# Side-chain recognition between a minibinder and a VRR-NUC domain

A leucine near the end of a target helix offered two kinds of contact at once: a nonpolar side chain to pack against and a backbone open to hydrogen bonding. It belonged to a bacterial VRR-NUC domain-containing protein, against which variants of a 78-residue helical minibinder were ranked.

Target sequence: MSEKELEKKFVKAVREAGGRAYKFVSPGTSGVPDRLVVLPDNNIGFVELKAPGKKSRPEQCYQQRVLEGLGCYVCVLDNPDLIETVITEIRHYQADGNLALAEILEAGGLI

Starting binder: GLEDLLAETRGLVEEQIDEIDEYKDSRKQADRAFLKAQNKALLKMLKYQEQGVEVDVINLAEYIYDVVRELLMAKKAQ

Folding the sequences together gives this model.
């Protein structure tokens, strides 16, 4: 299955779940994920789509790690059998225990 | 433009930080407040990008982090 075929299936599944998988561009920054998924109740996640067995490029890995460190949901999806799992993960994503946020909560006296 | 997005983002963070109940489970509330503000700001970013405003998503996420830090420090000082 090509990356394009996987992307079409994913976009359709997101739409069927009541959301939109926006094609995403970030000017001046390379390697950001392909899609910004918005589900009902403003549950949002970044999804990088890859053909099965393909890996993120180094620039993509870097940006994925940066976004994760800022508390965002980030997923690399390379298996069509996991499409519904990813949608469910985005729907229920909580940023609990995010390390960068813990640092500012300690500074603010909340933990 | 971009200044409008940043001002709206600050307002969203202010709303979420103001909702934190400081008496119980404040870590989870803070995590969820941050995520809600971030998600709402990312949705607004998409709207501004459709209107042709250049927004770097990493810079926006960093801005949100900085605003959360600023407001939590101000709240502690009270």
């Amino acid at each position: 299955m090509s990356e394009k075929e996987l992307e079409k299936k994913f976009v359709k599944a997101v739409r069927e779940a009541g959301g939109r998988a926006y094609k995403f561009v970030s000017p001046g920054t390379s390697g950001v994920p392909d899609r910004l998924v918005v589900l009902p109740d403003n549950n949002i996640g970044f999804v990088e789509l890859k053909a099965p067995g393909k890996k993120s490029r180094p620039e993509q890995c870097y940006q994925q790690r940066v976004l994760e460190g800022l508390g965002c949901y980030v997923c690399v999806l390379d298996n069509p059998d996991l499409i519904e799992t990813v949608i469910t993960e985005i729907r229920h994503y909580q940023a609990d225990g995010n390390l960068a946020l813990a640092e500012i909560l300690e500074a603010g006296g909340l933990i | 433009g971009l200044e409008d997005l940043l001002a709206e983002t600050r307002g969203l963070v202010e709303e979420q930080i103001d909702e934190i109940d400081e008496y119980k489970d404040s870590r989870k509330q803070a995590d969820r407040a941050f995520l809600k503000a971030q998600n709402k700001a990312l949705l607004k970013m998409l709207k501004y990008q459709e209107q042709g405003v250049e927004v770097d998503v990493i810079n926006l996420a960093e801005y949100i982090y900085d605003v959360v830090r600023e407001l939590l420090m101000a709240k502690k000082a009270q």

That leucine, target L70, met the binder's second and third helices. Each candidate was compared with the working design, the best sequence up to that point. All structures and binding outcomes came from prediction rather than experiment.

## R27->K, D31->A and Q49->I

In the binder's second helix, R27 lay against target A102, L105 and I111, D31 touched target A95 near the like-charged D96, and Q49 hydrogen-bonded to the target's V25 backbone. Our model estimated that the combined replacements greatly diminished binding. No reliable complex emerged, and their effects could not be separated.

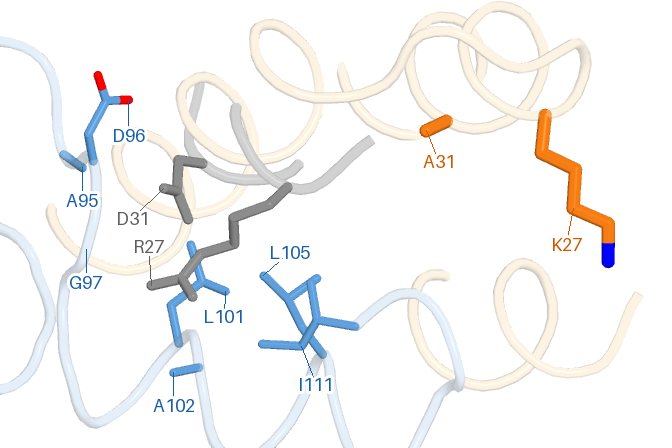
R27->K and D31->A overlaid on the earlier pose near target A95, D96 and L105, with old side chains gray, new ones orange and target residues blue. Only one of the repeated predictions is pictured each time, with dashes for its possible hydrogen bonds; some don't hold up in repeat predictions, and the text doesn't count them.

## L43->F, D56->H and A61->V

Binder L43 touched target V38, loop residue D56 hydrogen-bonded to target T29, and A61 met target L70. Should the binder carry these replacements, its affinity was predicted to fall steeply. Its placement became uncertain. Every side chain had grown, so crowding was plausible but could not be localized.

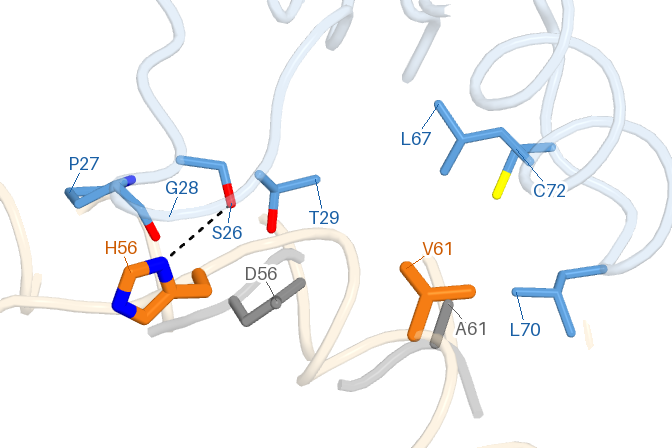
D56->H and A61->V with target S26, T29, L70 and C72.

## Q38->W

Q38, in the binder's second helix, hydrogen-bonded to the backbone of target L70. The computed reading on tryptophan was a probable large loss in affinity. No convincing arrangement was found; the rigid indole presumably could not reproduce glutamine's bond in the same space.

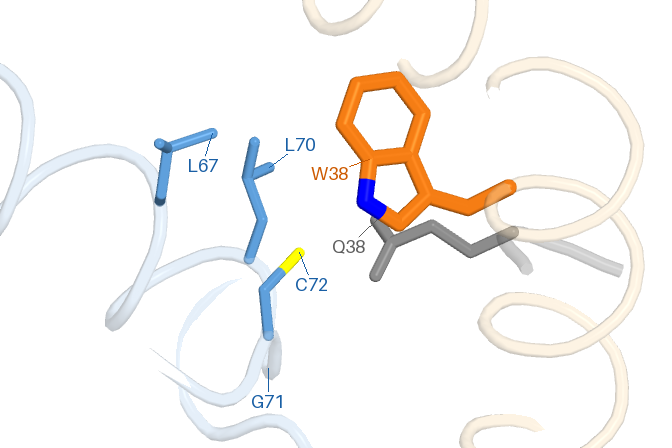
Q38->W beside target L67, L70, G71 and C72.

## R27->V

This candidate shortened binder R27, which reached target A102, L105 and I111. Per the model, valine probably impaired recognition severely. The binding geometry was unresolved, but a short, beta-branched residue may have lacked the necessary reach and suited the helix poorly.

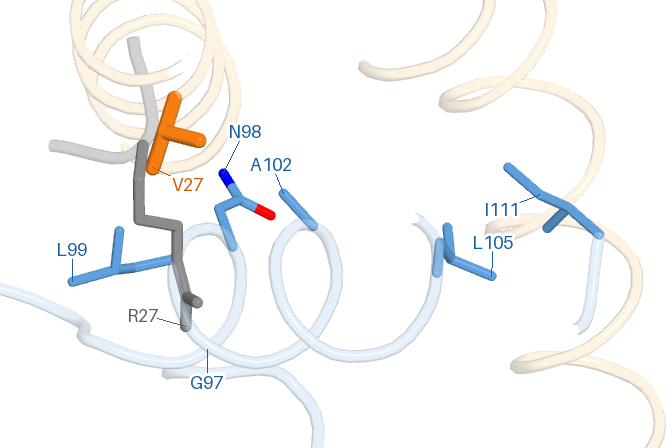
R27->V near target A102, L105 and I111.

## D31->A, R32->K and L42->R

Binder D31 sat by target A95 and D96, R32 grazed target Q94, and L42 rested on target I44 and F46. The sequence containing these replacements was predicted to bind far more loosely, with no dependable pose. Placing arginine's charge against nonpolar strand residues was a likely cost, though it was never tested alone.

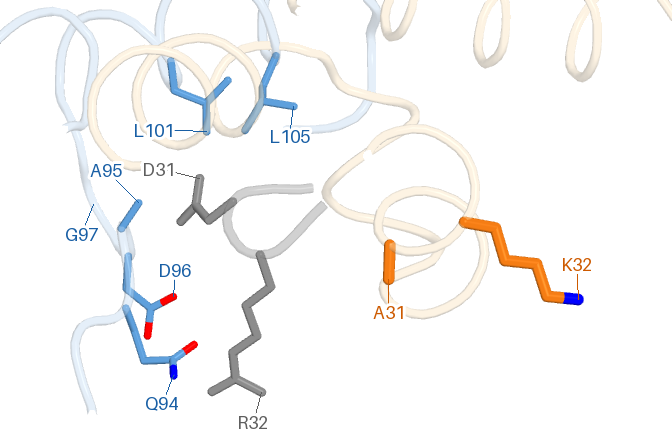
D31->A and R32->K overlaid on the earlier pose near target Q94, A95 and D96.

## Q38->I, V57->A and K76->E

Binder Q38 bonded to the target's L70 backbone. At opposite ends of the third helix, V57 packed against target F24 and F46 while its backbone bonded to target S26, and K76 touched target G108. Our model estimated that the replacements sharply diminished binding. The complex was poorly defined, and the loss of an amide, a smaller nonpolar group and a reversed charge could each have contributed.

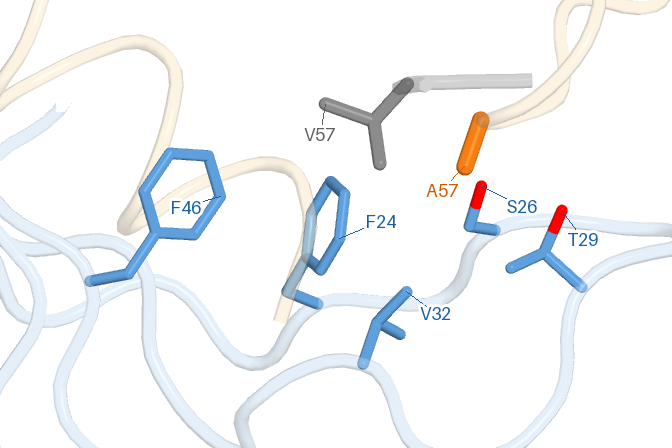
V57->A overlaid on the earlier pose among target F24, S26 and F46.

## Q49->I

Binder Q49, the hydrogen-bond partner of the target's V25 backbone, was now replaced alone. With isoleucine there, affinity was expected to fall a long way. No trustworthy pose remained, plausibly because a hydrocarbon side chain cannot make that bond. This replacement could have sufficed to explain the first candidate's result.

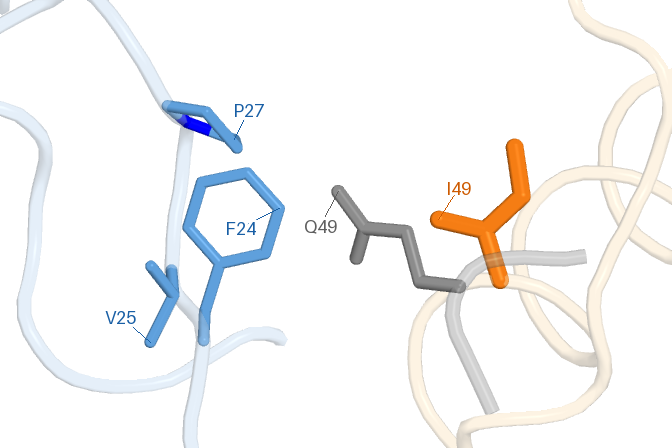
Q49->I overlaid on the earlier pose beside target F24, V25 and P27.

## R27->I

Isoleucine replaced binder R27 opposite the nonpolar target residues A102, L105 and I111. The prediction read as a probable heavy loss in affinity, and the binder found no settled position. As with valine, hydrophobicity apparently could not substitute for a long, flexible, positively charged side chain.

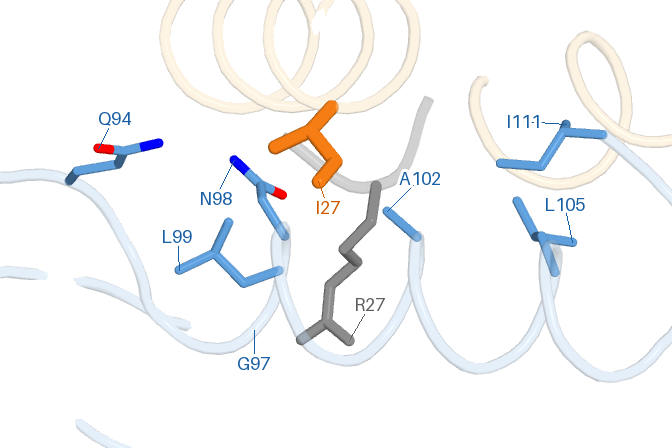
R27->I with target L99, A102, L105 and I111.

## E62->D

E62, in the binder's third helix, only brushed target L70. Per the model, shortening it to aspartate probably impaired recognition profoundly. No credible complex was obtained. So faint a contact did not explain this, although aspartate's lower helix propensity may have mattered.

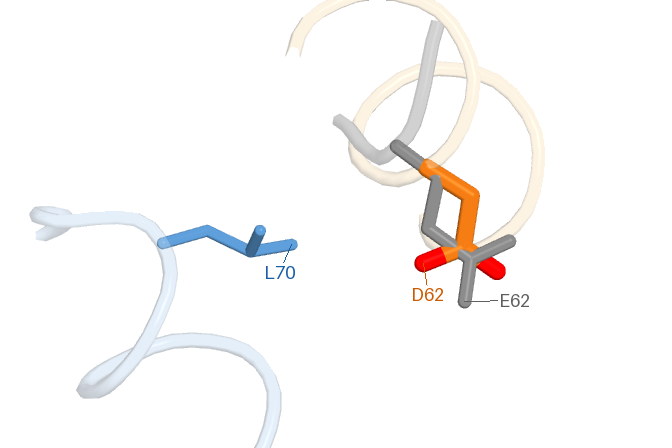
E62->D beside target L70.

## L72->A

Late in the binder's third helix, L72 leaned on target I104 and L110. The sequence containing alanine bound more tightly in the prediction and became the working design.

A72 only skimmed target I104, G108 and L110, but contacts appeared elsewhere. Binder D21 met target L110, binder L35 reached target A95, and binder E50 formed a salt bridge with target R20, while binder A30 left target L105. Removing bulk may have let the partners settle together differently.

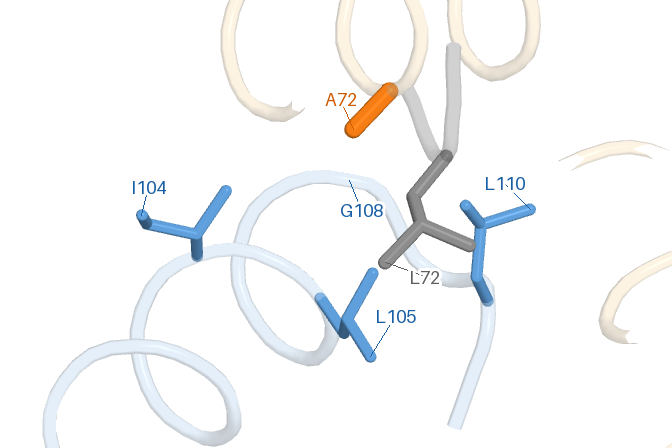
L72->A near target I104, G108 and L110.

## A61->L

A61, in the binder's third helix, presented just a methyl group to target L70. Our model estimated that leucine boosted binding greatly, and it was carried forward with A72.

L61 touched both L70 and C72 of the target. Binder V57 gained packing against target S26, while binder V68 lost target I104. Leucine probably filled spare nonpolar space while remaining comfortable in a helix. The earlier valine here had come with other replacements and offered no clean comparison.

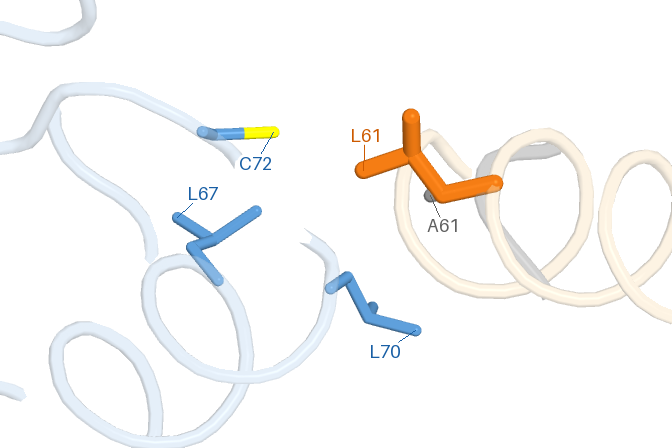
A61->L among target L67, L70 and C72.

## I58->W

One turn earlier, binder I58 fitted against target V66 and L67. Should the binder carry tryptophan there, its affinity was predicted to drop sharply.

W58 kept those partners and added target F24, S26, T29, V32 and Q63. Among other shifts, however, binder L42 lost target F46, and binder R32 lost a salt bridge to target D96. The large ring seemed to gain its contacts by disturbing the wider fit, and the working design kept I58.

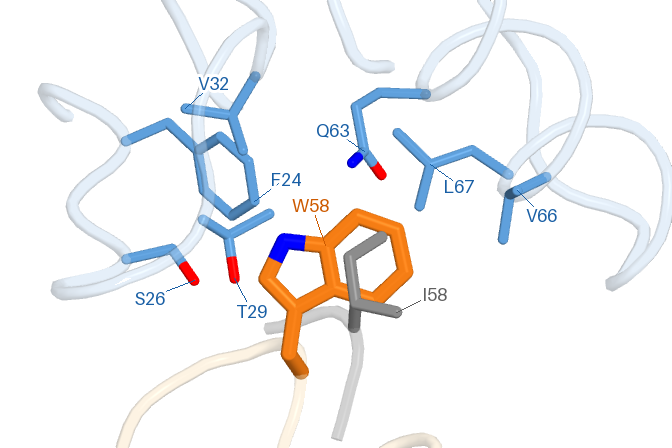
I58->W amid target F24, V32, Q63, V66 and L67.

## D25->L, D31->L and R69->E

Binder loop residue D25 had no lasting target contact. Binder D31 now lay against the like-charged target D96 and bonded to the target's G97 backbone, while binder R69 touched target I104. The computed verdict was a probable gain in affinity, and all three replacements entered the working design.

L25 grazed target L110 and I111, L31 packed against target D96, L101 and A102, and E69 still met target I104. Binder R27 exchanged target A102 for I111 and a salt bridge to E106. Binder I20 lost target L105, and binder R32 lost a hydrogen bond to target Q94. Trading charge repulsion for nonpolar packing at position 31 was an attractive explanation, but no candidate isolated it.

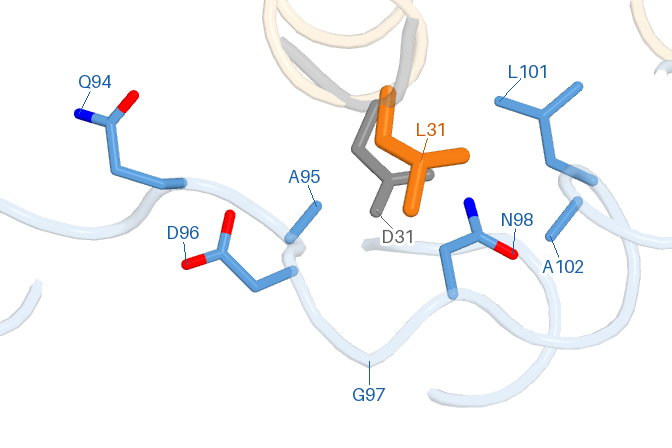
D31->L with target D96, G97, L101 and A102.

## R27->K

Binder R27 now paired with target E106 and rested on target I111. Per the model, lysine probably left recognition essentially intact. K27 retained the packing without the salt bridge, suggesting that length and flexibility mattered more than that particular ion pair, although valine and isoleucine had been tested in an earlier background. The working design kept arginine.

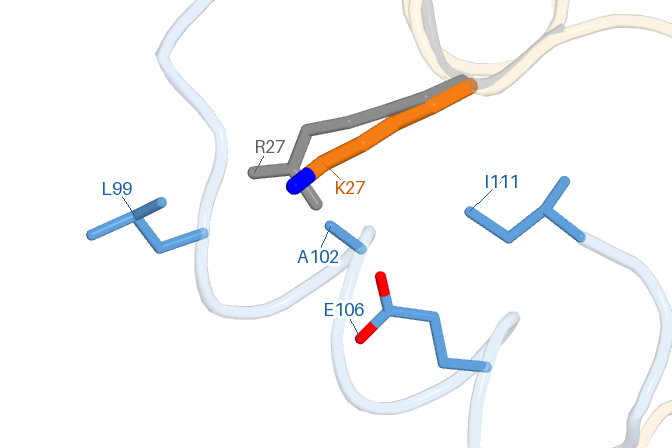
R27->K near target A102, E106 and I111.

## Q49->R, V55->R and E69->R

Binder Q49 bonded to the target's V25 backbone, loop residue V55 lightly touched target V25, S26 and P27, and E69 met target I104. The sequence containing these arginines was computed to bind much more loosely and had no well-defined pose. Because earlier working designs had accommodated R69, suspicion fell on the bulky charges beside the target loop.

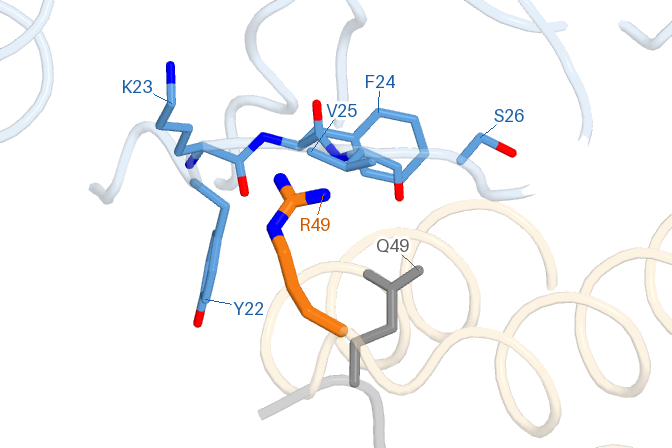
Q49->R overlaid on the earlier pose near target K23, F24, V25 and S26.

## F34->E

F34, in the binder's second helix, lay against target L101. Our model estimated that glutamate diminished binding drastically. The binder could not be placed reliably, probably because a carboxylate gave up the ring's packing and was costly to strip of water beside a leucine.

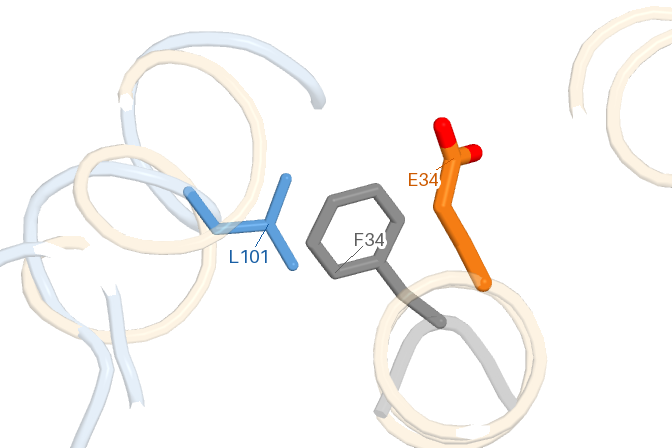
F34->E overlaid on the earlier pose beside target L101.

## Y65->F

Y65, midway along the binder's third helix, packed against target L70 and L101 and hydrogen-bonded to target N98 and the L70 backbone. With phenylalanine in its place, affinity was expected to hold roughly steady. F65 lost the bonds but touched target L70, A100, L101 and I104, so broader packing may have compensated. Tyrosine was retained.

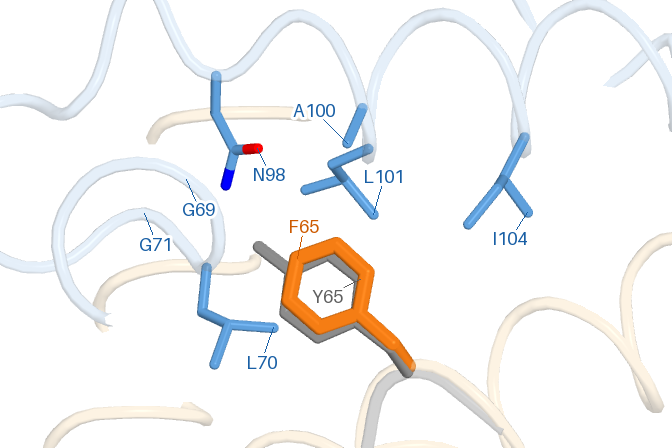
Y65->F among target L70, N98, L101 and I104.

## The resulting design

The best design overall carried D25->L, D31->L, A61->L, R69->E and L72->A. It was predicted to bind far better than the starting sequence, through a confidently modelled interface.

Final binder: GLEDLLAETRGLVEEQIDEIDEYKLSRKQALRAFLKAQNKALLKMLKYQEQGVEVDVINLLEYIYDVVEELAMAKKAQ

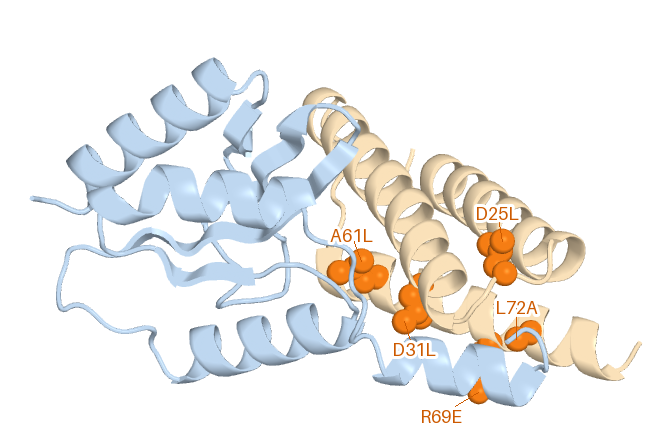
The final complex, with the target pale blue, the binder pale orange and side chains that differ from the start shown as orange spheres.

## What the target wanted from a binder

The predictions favored a nonpolar face with carefully sized side chains: leucine at binder position 61 against target L70 and C72, isoleucine rather than tryptophan at 58, phenylalanine at 34, and a small alanine at 72. Binder L42 and V57 extended this face over target F24, I44 and F46. Leucines at binder positions 25 and 31 and glutamate at 69 were supported only as a group.

Among the binder's polar residues, the predictions favored glutamines at 38 and 49 to engage the target backbone, and a long arginine or lysine at 27. Either tyrosine or phenylalanine served at 65. They argued against beta-branched residues at 27 or 49, tryptophan at 38 or 58, glutamate at 34 and aspartate at 62. Added bulk appeared useful only where the target had room for it.